# Fitting an antibody to a DUF6957 family protein

The surface this antibody Fv covers on its target, a bacterial DUF6957 family protein, is mostly loops. It includes a tryptophan, a glutamate, several arginines and the chain's terminal histidine.

Target sequence: MSTPTEALNGLDLCVQEAADLVEREYGPGQRWCLVKHWTMLTVAGVGQPLLYAETVIHDSAGRFAQGEWVRTSPAVEPPANGLFRTRNTLYILNGPGAAASTTPQVVLSLH

Starting antibody: VH: EVQLVESGGGLVQPGGSLRLSCAASGFTFSDYYMHWVRQAPGKGLEWVARIDVKRSFTRYADSVKGRFTISADTSKNTAYLQMNSLRAEDTAVYYCARADGYRSSNSSPFDYWGQGTLVTVSS VL: DIQMTQSPSSLSASVGDRVTITCRASQDIGSDFDEALAWYQQKPGKAPKLLIYWNTTLQSGVPSRFSGSGSGTDFTLTISSLQPEDFATYYCQQLDIFPLTFGQGTKVEIK

Here is the predicted structure of the unmutated complex.
């Protein structure tokens, strides 16, 4: 399935730096997830993008082991500054990534 | 039609081992997570283990970590649960179930279940 | 671990009654996915059957008298008009954080 793709750059944080940033800016109770090789997906009929990340580096809540992948719910605000917020998780986008447009059918086939 | 068929249950002494199999058909096996869930006689459901068939990542309940190993063989469309160092509290019907792999390691429901295989751990 | 507590443990009701089963999580399971909650029906001697997933989505082939609602820590399964074939045990399951725990079950008996 072919989609238009735009290259983007995220942050460059180790796990401790990400943890420190989250605690400082959002407080010690904020769930967060550091990821790499990520794509923000604009899906037809969905008002905010979803995040697809091939590799989880660290998930503060233990939902994902290191190396697992994730596809999120839509962002609750426009993503910016290497951060992607969902309703209860702050995703921290490390390294190179992309933005692309796609369809619900393609999103359901990602894994 | 989607089918999941468990086998390999039986009577075993404490400290013994069994290997359960879950033969899958009717769907693309590598697109799914496979789970084992057990139910002790007269009790509720307890999640035991999961494998991401495509990526081979595994997760286990604390009660079975180090004793049970989940695996999958895509050439046979079969998931396995190797159970070692069995204890009386492992006595249960063991179900396999699948979950759609369209999300990472969780949040997908178990939409098809096998009929279960009984494991009895008794002296 | 997240504990899931169902209430009541058992109930008896007449055909046609509205039945409500609650499921409470020991911590907020409002992940990115409000829908990380499923309900299963199990009849004696049978495997569980998925009724509702993502909290409110009815599985194909399940009668429309079944519905789910709630958010955060409190979730409800409702049977709007109980039928004789609804005699079963019902389980909720959280799908947010490993281990993927089930409630202890609610046995529904028809008077």
């Amino acid at each position: 399935m072919s989609t238009p793709t735009e290259a983007l750059n995220g942050l460059d944080l180790c796990v401790q730096e990400a943890a420190d940033l989250v605690e400082r800016e959002y407080g010690p109770g904020q769930r967060w997830c550091l990821v790499k090789h990520w794509t923000m997906l604009t899906v037809a009929g969905v008002g905010q993008p979803l995040l697809y990340a091939e590799t989880v580096i660290h998930d503060s809540a233990g939902r994902f082991a290191q190396g697992e992948w994730v596809r999120t719910s839509p962002a609750v605000e426009p993503p910016a500054n290497g951060l992607f917020r969902t309703r209860n998780t702050l995703y921290i986008l490390n390294g190179p990534g992309a933005a692309a447009s796609t369809t619900p059918q393609v999103v359901l086939s990602l894994h | 039609e989607v089918q999941l068929v468990e086998s390999g249950g039986g009577l075993v002494q404490p400290g013994g081992s069994l290997r359960l199999s879950c033969a899958a058909s009717g769907f693309t096996f590598s697109d799914y997570y496979m789970h084992w869930v057990r139910q002790a006689p007269g009790k509720g459901l307890e999640w035991v283990a999961r494998i991401d068939v495509k990526r081979s990542f595994t997760r286990y309940a604390d009660s079975v970590k180090g004793r049970f190993t989940i695996s999958a063989d895509t050439s046979k469309n079969t998931a396995y649960l190797q159970m070692n160092s069995l204890r009386a509290e492992d006595t249960a019907v063991y179900y396999c179930a699948r979950a759609d792999g369209y999300r990472s390691s969780n949040s997908s429901p178990f939409d098809y279940w096998g009929q279960g295989t009984l494991v009895t751990v008794s002296s | 671990d997240i504990q899931m507590t169902q209430s009541p443990s058992s109930l008896s009701a007449s055909v046609g009654d509205r039945v409500t089963i609650t499921c409470r999580a020991s911590q907020d399971i409002g992940s990115d996915f409000d829908e990380a909650l499923a309900w299963y029906q199990q009849k004696p001697g049978k495997a569980p059957k998925l009724l509702i997933y993502w909290n409110t989505t009815l599985q194909s082939g399940v009668p429309s008298r079944f519905s789910g609602s709630g958010s955060g820590t409190d979730f409800t399964l409702t049977i709007s008009s109980l039928q004789p074939e609804d005699f079963a045990t019902y389980y909720c399951q959280q799908l947010d954080i490993f281990p993927l725990t089930f409630g202890q079950g609610t046995k529904v008996e028809i008077k």

Antibody residues are labelled heavy or light, and numbering runs sequentially along each chain. All structures and outcomes here come from computation, with no experimental measurement. Each variant is built from and compared with the working design, the best so far.

## The heavy chain around target Trp69 and His111

Should heavy Lys54 to Gln go into affinity maturation?

Result: No; it is predicted to undermine binding. Heavy Lys54, in CDR-H2, rests against target His111, whereas the glutamine variant yields no reliable structure of the complex. Lysine's charge may suit the target's terminal carboxylate. Lysine stays.

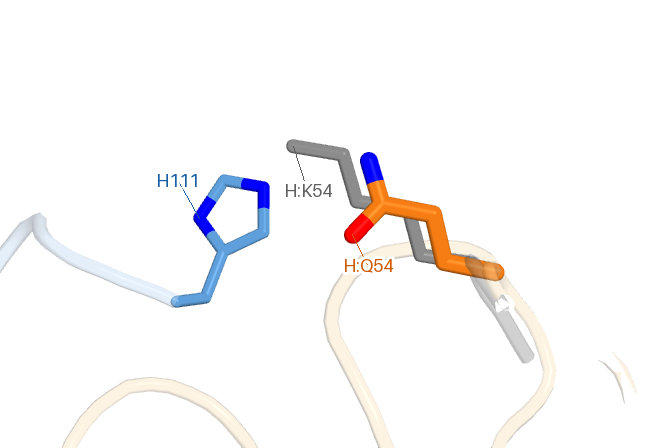
Heavy Lys54 to Gln beside target His111, with the old side chain gray, the new one orange and the target blue. Throughout, dashed lines are the polar contacts of just the one model drawn; the text follows the consensus of the predictions, so the two can differ.

Do heavy Asp31 to Lys and Ser104 to Val disrupt association with the target?

Result: Yes, predicted association suffers, and both are dropped. Heavy Asp31, in CDR-H1, only grazes target His111. Heavy Ser104, in CDR-H3, lies against target Trp69 and Val70 and hydrogen-bonds to the former's backbone. Valine lacks a hydroxyl for that bond, but the variant cannot be placed reliably, and either mutation could be responsible.

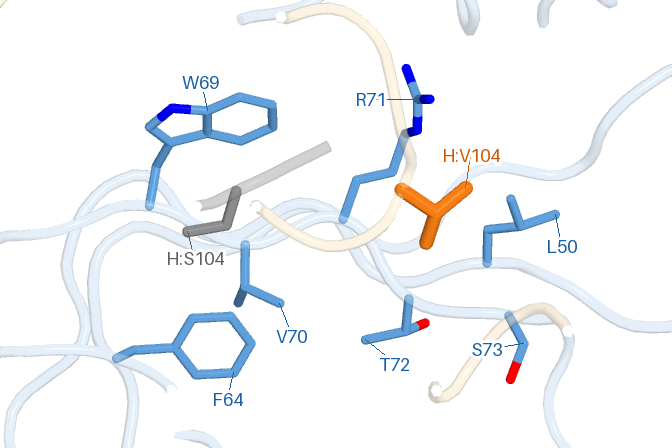
Heavy Ser104 to Val, overlaid on the earlier pose, near target Trp69, Val70 and Arg71.

Is binding impaired by heavy Tyr102 to Trp?

Result: No, predicted binding is preserved. This CDR-H3 position keeps its backbone hydrogen bond to target Arg71 and its contact with target Leu108. The larger ring adds packing against target Arg71 and Val107 without clear benefit, so the working design keeps tyrosine.

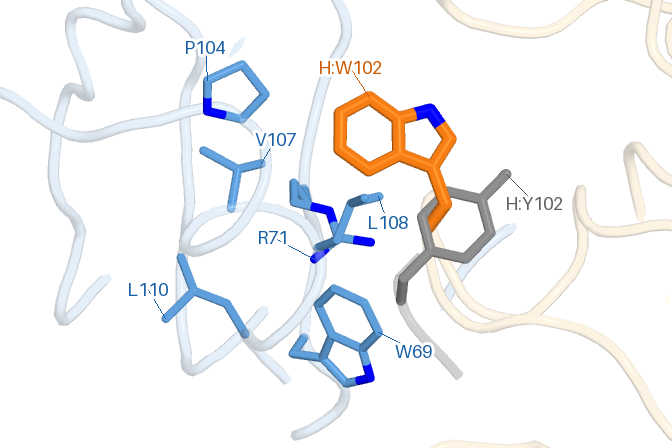
Heavy Tyr102 to Trp near target Arg71, Val107 and Leu108.

Does heavy Lys54 to Asp make a better or a worse binder?

Result: A worse one, by prediction. As with glutamine, replacing the lysine beside target His111 leaves no dependable model of the complex. Both substitutes are shorter and lack positive charge, so reach or charge may matter. Lysine stays.

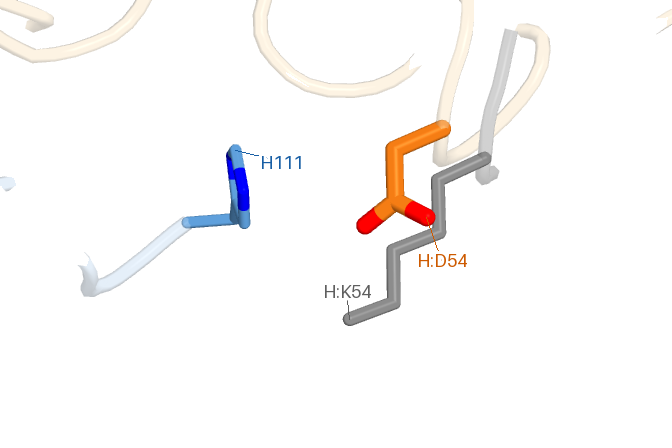
Heavy Lys54 to Asp beside target His111.

## CDR-H3 and CDR-L1 along the target's loops

What do heavy Gly101 to Val and light Phe33 to Trp do to binding?

Result: They greatly strengthen predicted binding, and both enter the working design. The glycine hardly reaches target Trp69 and His111; valine nestles against both, and its backbone hydrogen-bonds to target Arg71. In CDR-L1, tryptophan keeps phenylalanine's contacts with target Thr72 and Ser73 and extends to Leu50 and Pro74.

Elsewhere, heavy Tyr33, Asp52 and Arg55 gain hydrogen bonds to target Trp69, His111 and Tyr52, respectively, while heavy Ser104 loses its packing. The larger side chains probably fill spare room, though their contributions cannot be separated.

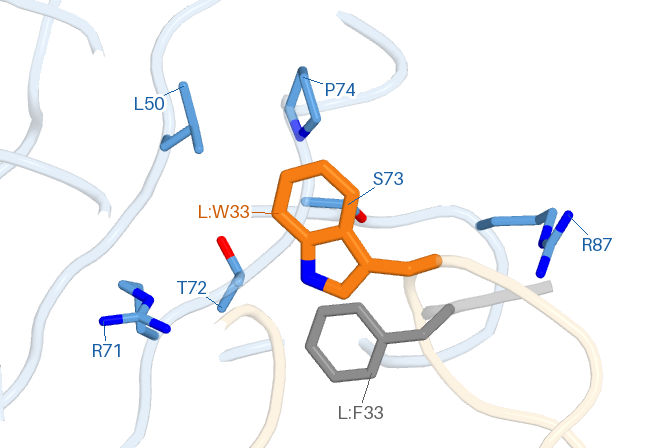
Light Phe33 to Trp near target Leu50, Thr72, Ser73 and Pro74.

Should light Asp34 to Gly go into affinity maturation?

Result: Yes; it is predicted to boost binding and is kept. The aspartate forms a salt bridge with target Arg87 in the starting antibody but only skims it in the working design, as does glycine. A few contacts disappear elsewhere, so contacts do not explain the gain. Glycine may relieve strain in CDR-L1.

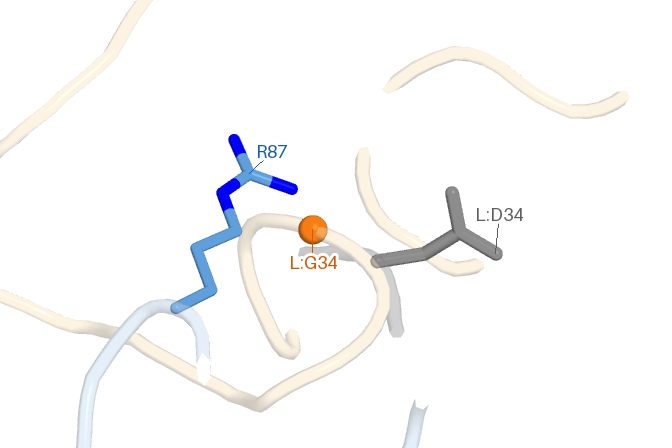
Light Asp34 to Gly beside target Arg87.

Do heavy Asp52 to Gln, Tyr102 to Ile and Ser105 to Tyr, with light Asp96 to Ser, disrupt association?

Result: Yes, modelled association is severely disrupted, and none is kept. Heavy Gln52 retains the hydrogen bond to target Trp69 but loses the one to His111. Heavy Ile102 preserves tyrosine's contacts. Heavy Tyr105 gives up serine's hold on target Val70 and Arg71 for Phe64 and Glu68. Light Ser96 loses the salt bridge to target Arg31. Any of these changes could contribute.

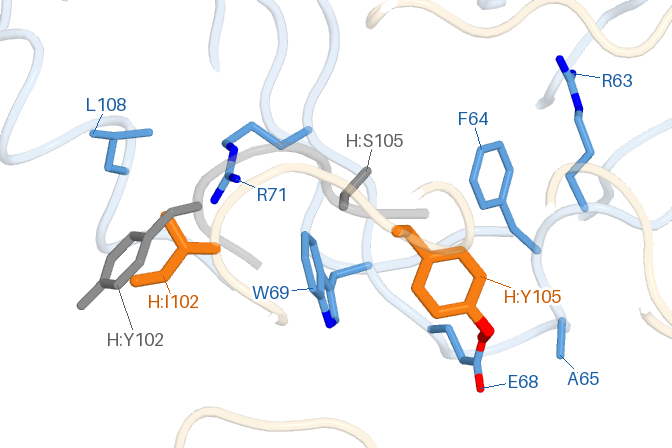
Heavy Ser105 to Tyr and Tyr102 to Ile near target Phe64, Glu68, Trp69, Arg71 and Leu108.

Is binding impaired by heavy Ser105 to Gly?

Result: Yes, predicted binding falls sharply. Serine fits against target Trp69, Val70 and Arg71 and hydrogen-bonds to the arginine's backbone; glycine merely brushes target Phe64. Together with the tyrosine variant, this suggests a site suited to a small hydroxyl-bearing side chain. Serine stays.

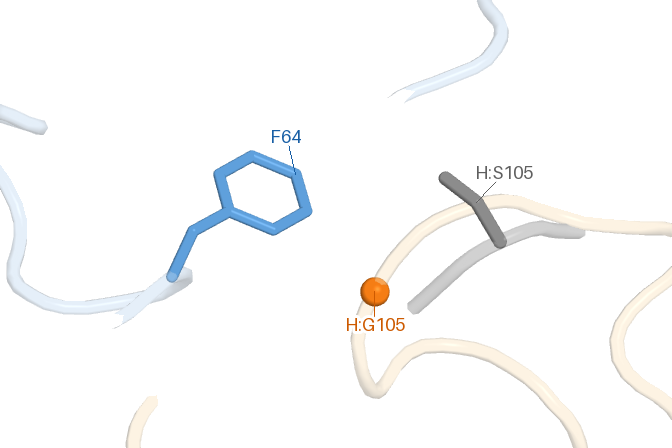
Heavy Ser105 to Gly near target Phe64, with the earlier antibody overlaid on the new pose.

Does heavy Val101 to Leu make a better or a worse binder?

Result: A worse one in the model, so valine stays. Leucine maintains the contacts with target Trp69 and Arg71 but loses His111. That histidine also loses its hydrogen bond with heavy Asp52 and its packing with heavy Arg55. Valine may fit a space that glycine underfills and leucine crowds.

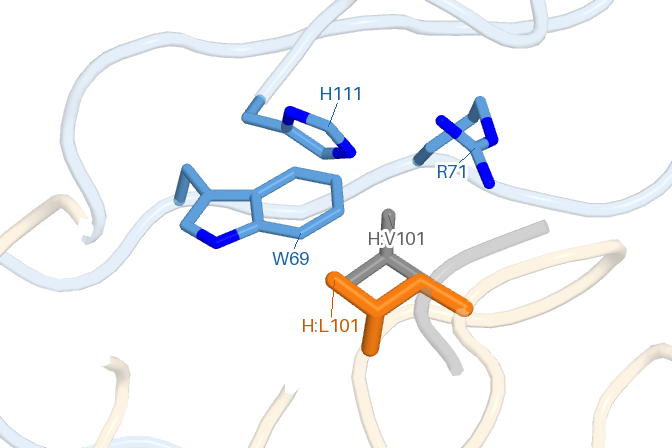
Heavy Val101 to Leu among target Trp69, Arg71 and His111.

## The light chain near target Arg87 and Arg31

What does light Ser31 to Gly do to binding?

Result: It strengthens computed binding and joins the working design. Serine makes only glancing contact with target Arg87 and Asn88, whereas glycine's backbone hydrogen-bonds to both. Glycine's wider range of backbone angles probably lets CDR-L1 turn toward them.

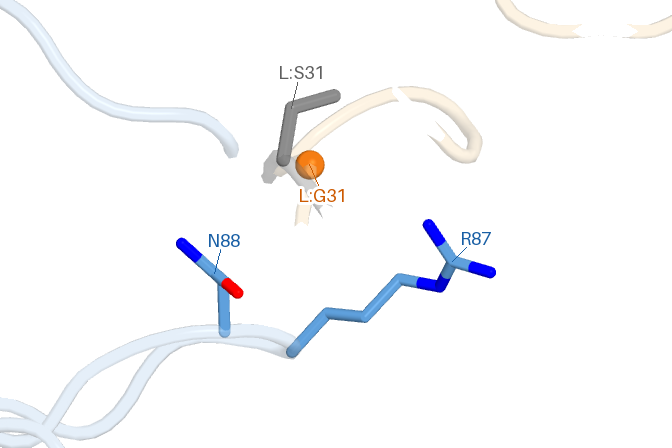
Light Ser31 to Gly beside target Arg87 and Asn88.

Should light Asp96 to Tyr go into affinity maturation?

Result: No; it is expected to undermine binding. In CDR-L3, tyrosine trades the salt bridge with target Arg31 for a hydrogen bond and lies against target Arg31, Ala61 and Arg63. Charge pairing appears more valuable here than added surface, and aspartate stays.

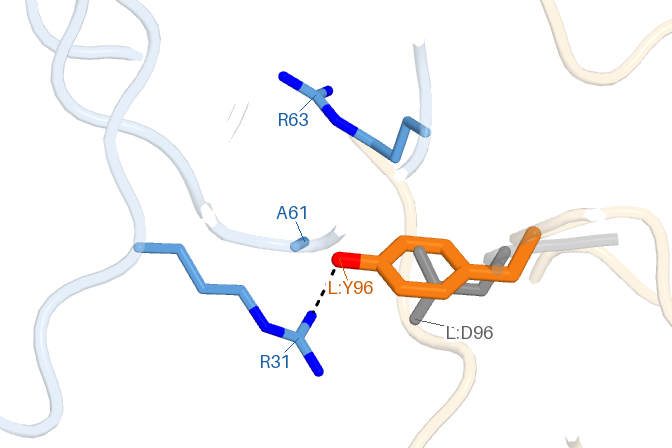
Light Asp96 to Tyr near target Arg31, Ala61 and Arg63.

## CDR-H2 and the surrounding loops

Do heavy Phe57 to Ser and Ser104 to Ala, with light Gly30 to Leu and Gly31 to Ser, disrupt association?

Result: Yes, predicted association weakens, and the set is dropped. Heavy Ser57 loses the ring's packing against target Gly67 and Glu68, while heavy position 104 stays marginal. Light Leu30 gains contact with target Asn88, but light Ser31 forfeits glycine's backbone hydrogen bonds. That reversal probably costs something, given the earlier single mutation; the ring's share is uncertain.

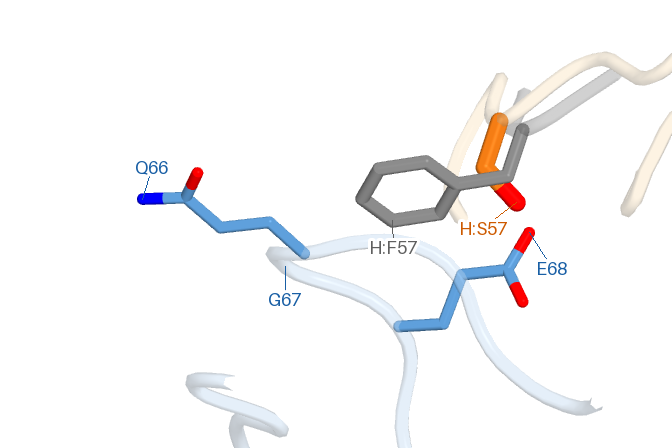
Heavy Phe57 to Ser beside target Gln66, Gly67 and Glu68.

Is binding impaired by heavy Tyr33 to Arg and Asp52 to Gly?

Result: Yes, modelled binding is badly impaired, and neither is kept. Heavy Arg33 loses tyrosine's hydrogen bond to target Trp69, and heavy Gly52 loses aspartate's bonds to target Trp69 and His111. Heavy Ser105 also loses its packing and hydrogen bond, suggesting an interdependent polar network.

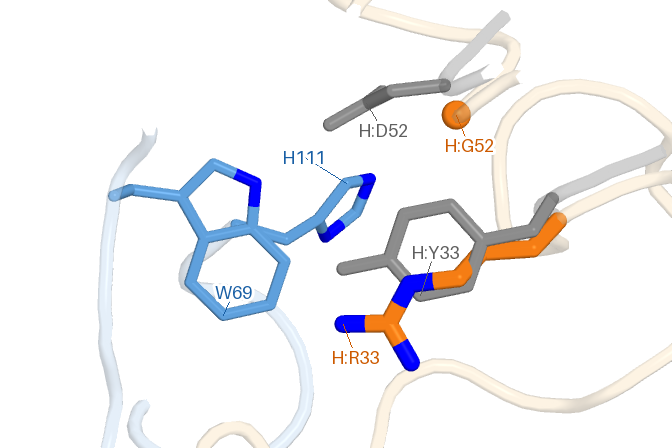
Heavy Asp52 to Gly and Tyr33 to Arg near target Trp69 and His111.

Do heavy Arg55 to Lys, Tyr102 to Arg, Arg103 to Leu and Ser104 to Ala make a better or a worse binder?

Result: A better one, by prediction, and all four are kept. Heavy Lys55 maintains contact with target Trp69 and His111 but sheds hydrogen bonds to target Tyr52 and Glu54. Heavy Arg102 reproduces tyrosine's contacts, while heavy positions 103 and 104 still scarcely reach target Arg71. Target Trp69 gains packing from heavy Phe57 and loses its bond to heavy Tyr33. These contacts neither explain the gain nor single out a mutation.

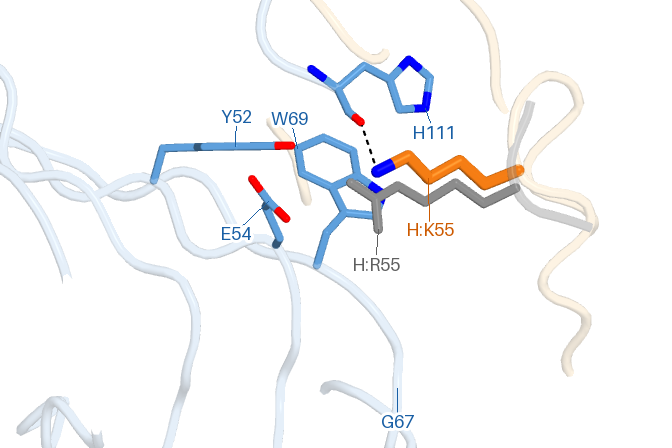
Heavy Arg55 to Lys near target Tyr52, Glu54, Trp69 and His111.

## The whole interface

This working design is the best overall, predicted to bind far better than the start, with a confidently modelled interface.

Final antibody: VH: EVQLVESGGGLVQPGGSLRLSCAASGFTFSDYYMHWVRQAPGKGLEWVARIDVKKSFTRYADSVKGRFTISADTSKNTAYLQMNSLRAEDTAVYYCARADVRLASNSSPFDYWGQGTLVTVSS VL: DIQMTQSPSSLSASVGDRVTITCRASQDIGGDWGEALAWYQQKPGKAPKLLIYWNTTLQSGVPSRFSGSGSGTDFTLTISSLQPEDFATYYCQQLDIFPLTFGQGTKVEIK

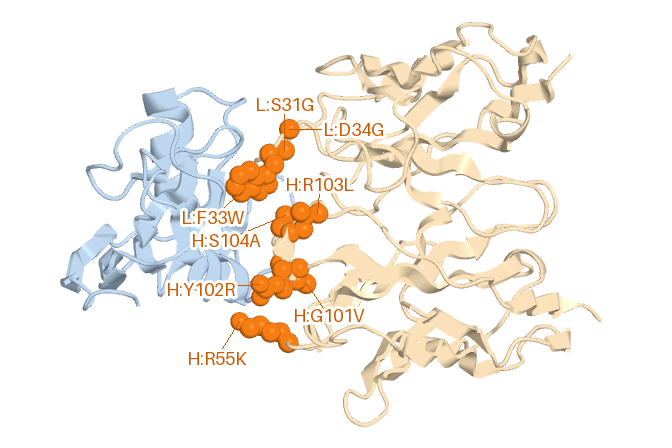
The final complex, with the target pale blue, the antibody pale orange and side chains that differ from the start as orange spheres.

The predictions favor a close fit around target Trp69, Arg71 and His111: compact valine at heavy 101, small polar serine at heavy 105 and lysine at heavy 54. Aspartate at heavy 52 and an aromatic ring at heavy 57 also look useful, though they change only in combinations. Heavy 102 keeps its backbone bond with varied side chains.

On the light chain, they favor glycine at 31 and 34 near target Arg87, and a negative charge at 96 facing target Arg31. Tryptophan at light 33 covers target Ser73 and Pro74, though its benefit is seen only alongside heavy Val101.

They argue against enlarging heavy Val101, resizing heavy Ser105, removing the charge of heavy Lys54 or light Asp96, and replacing heavy Tyr33 and Asp52 together.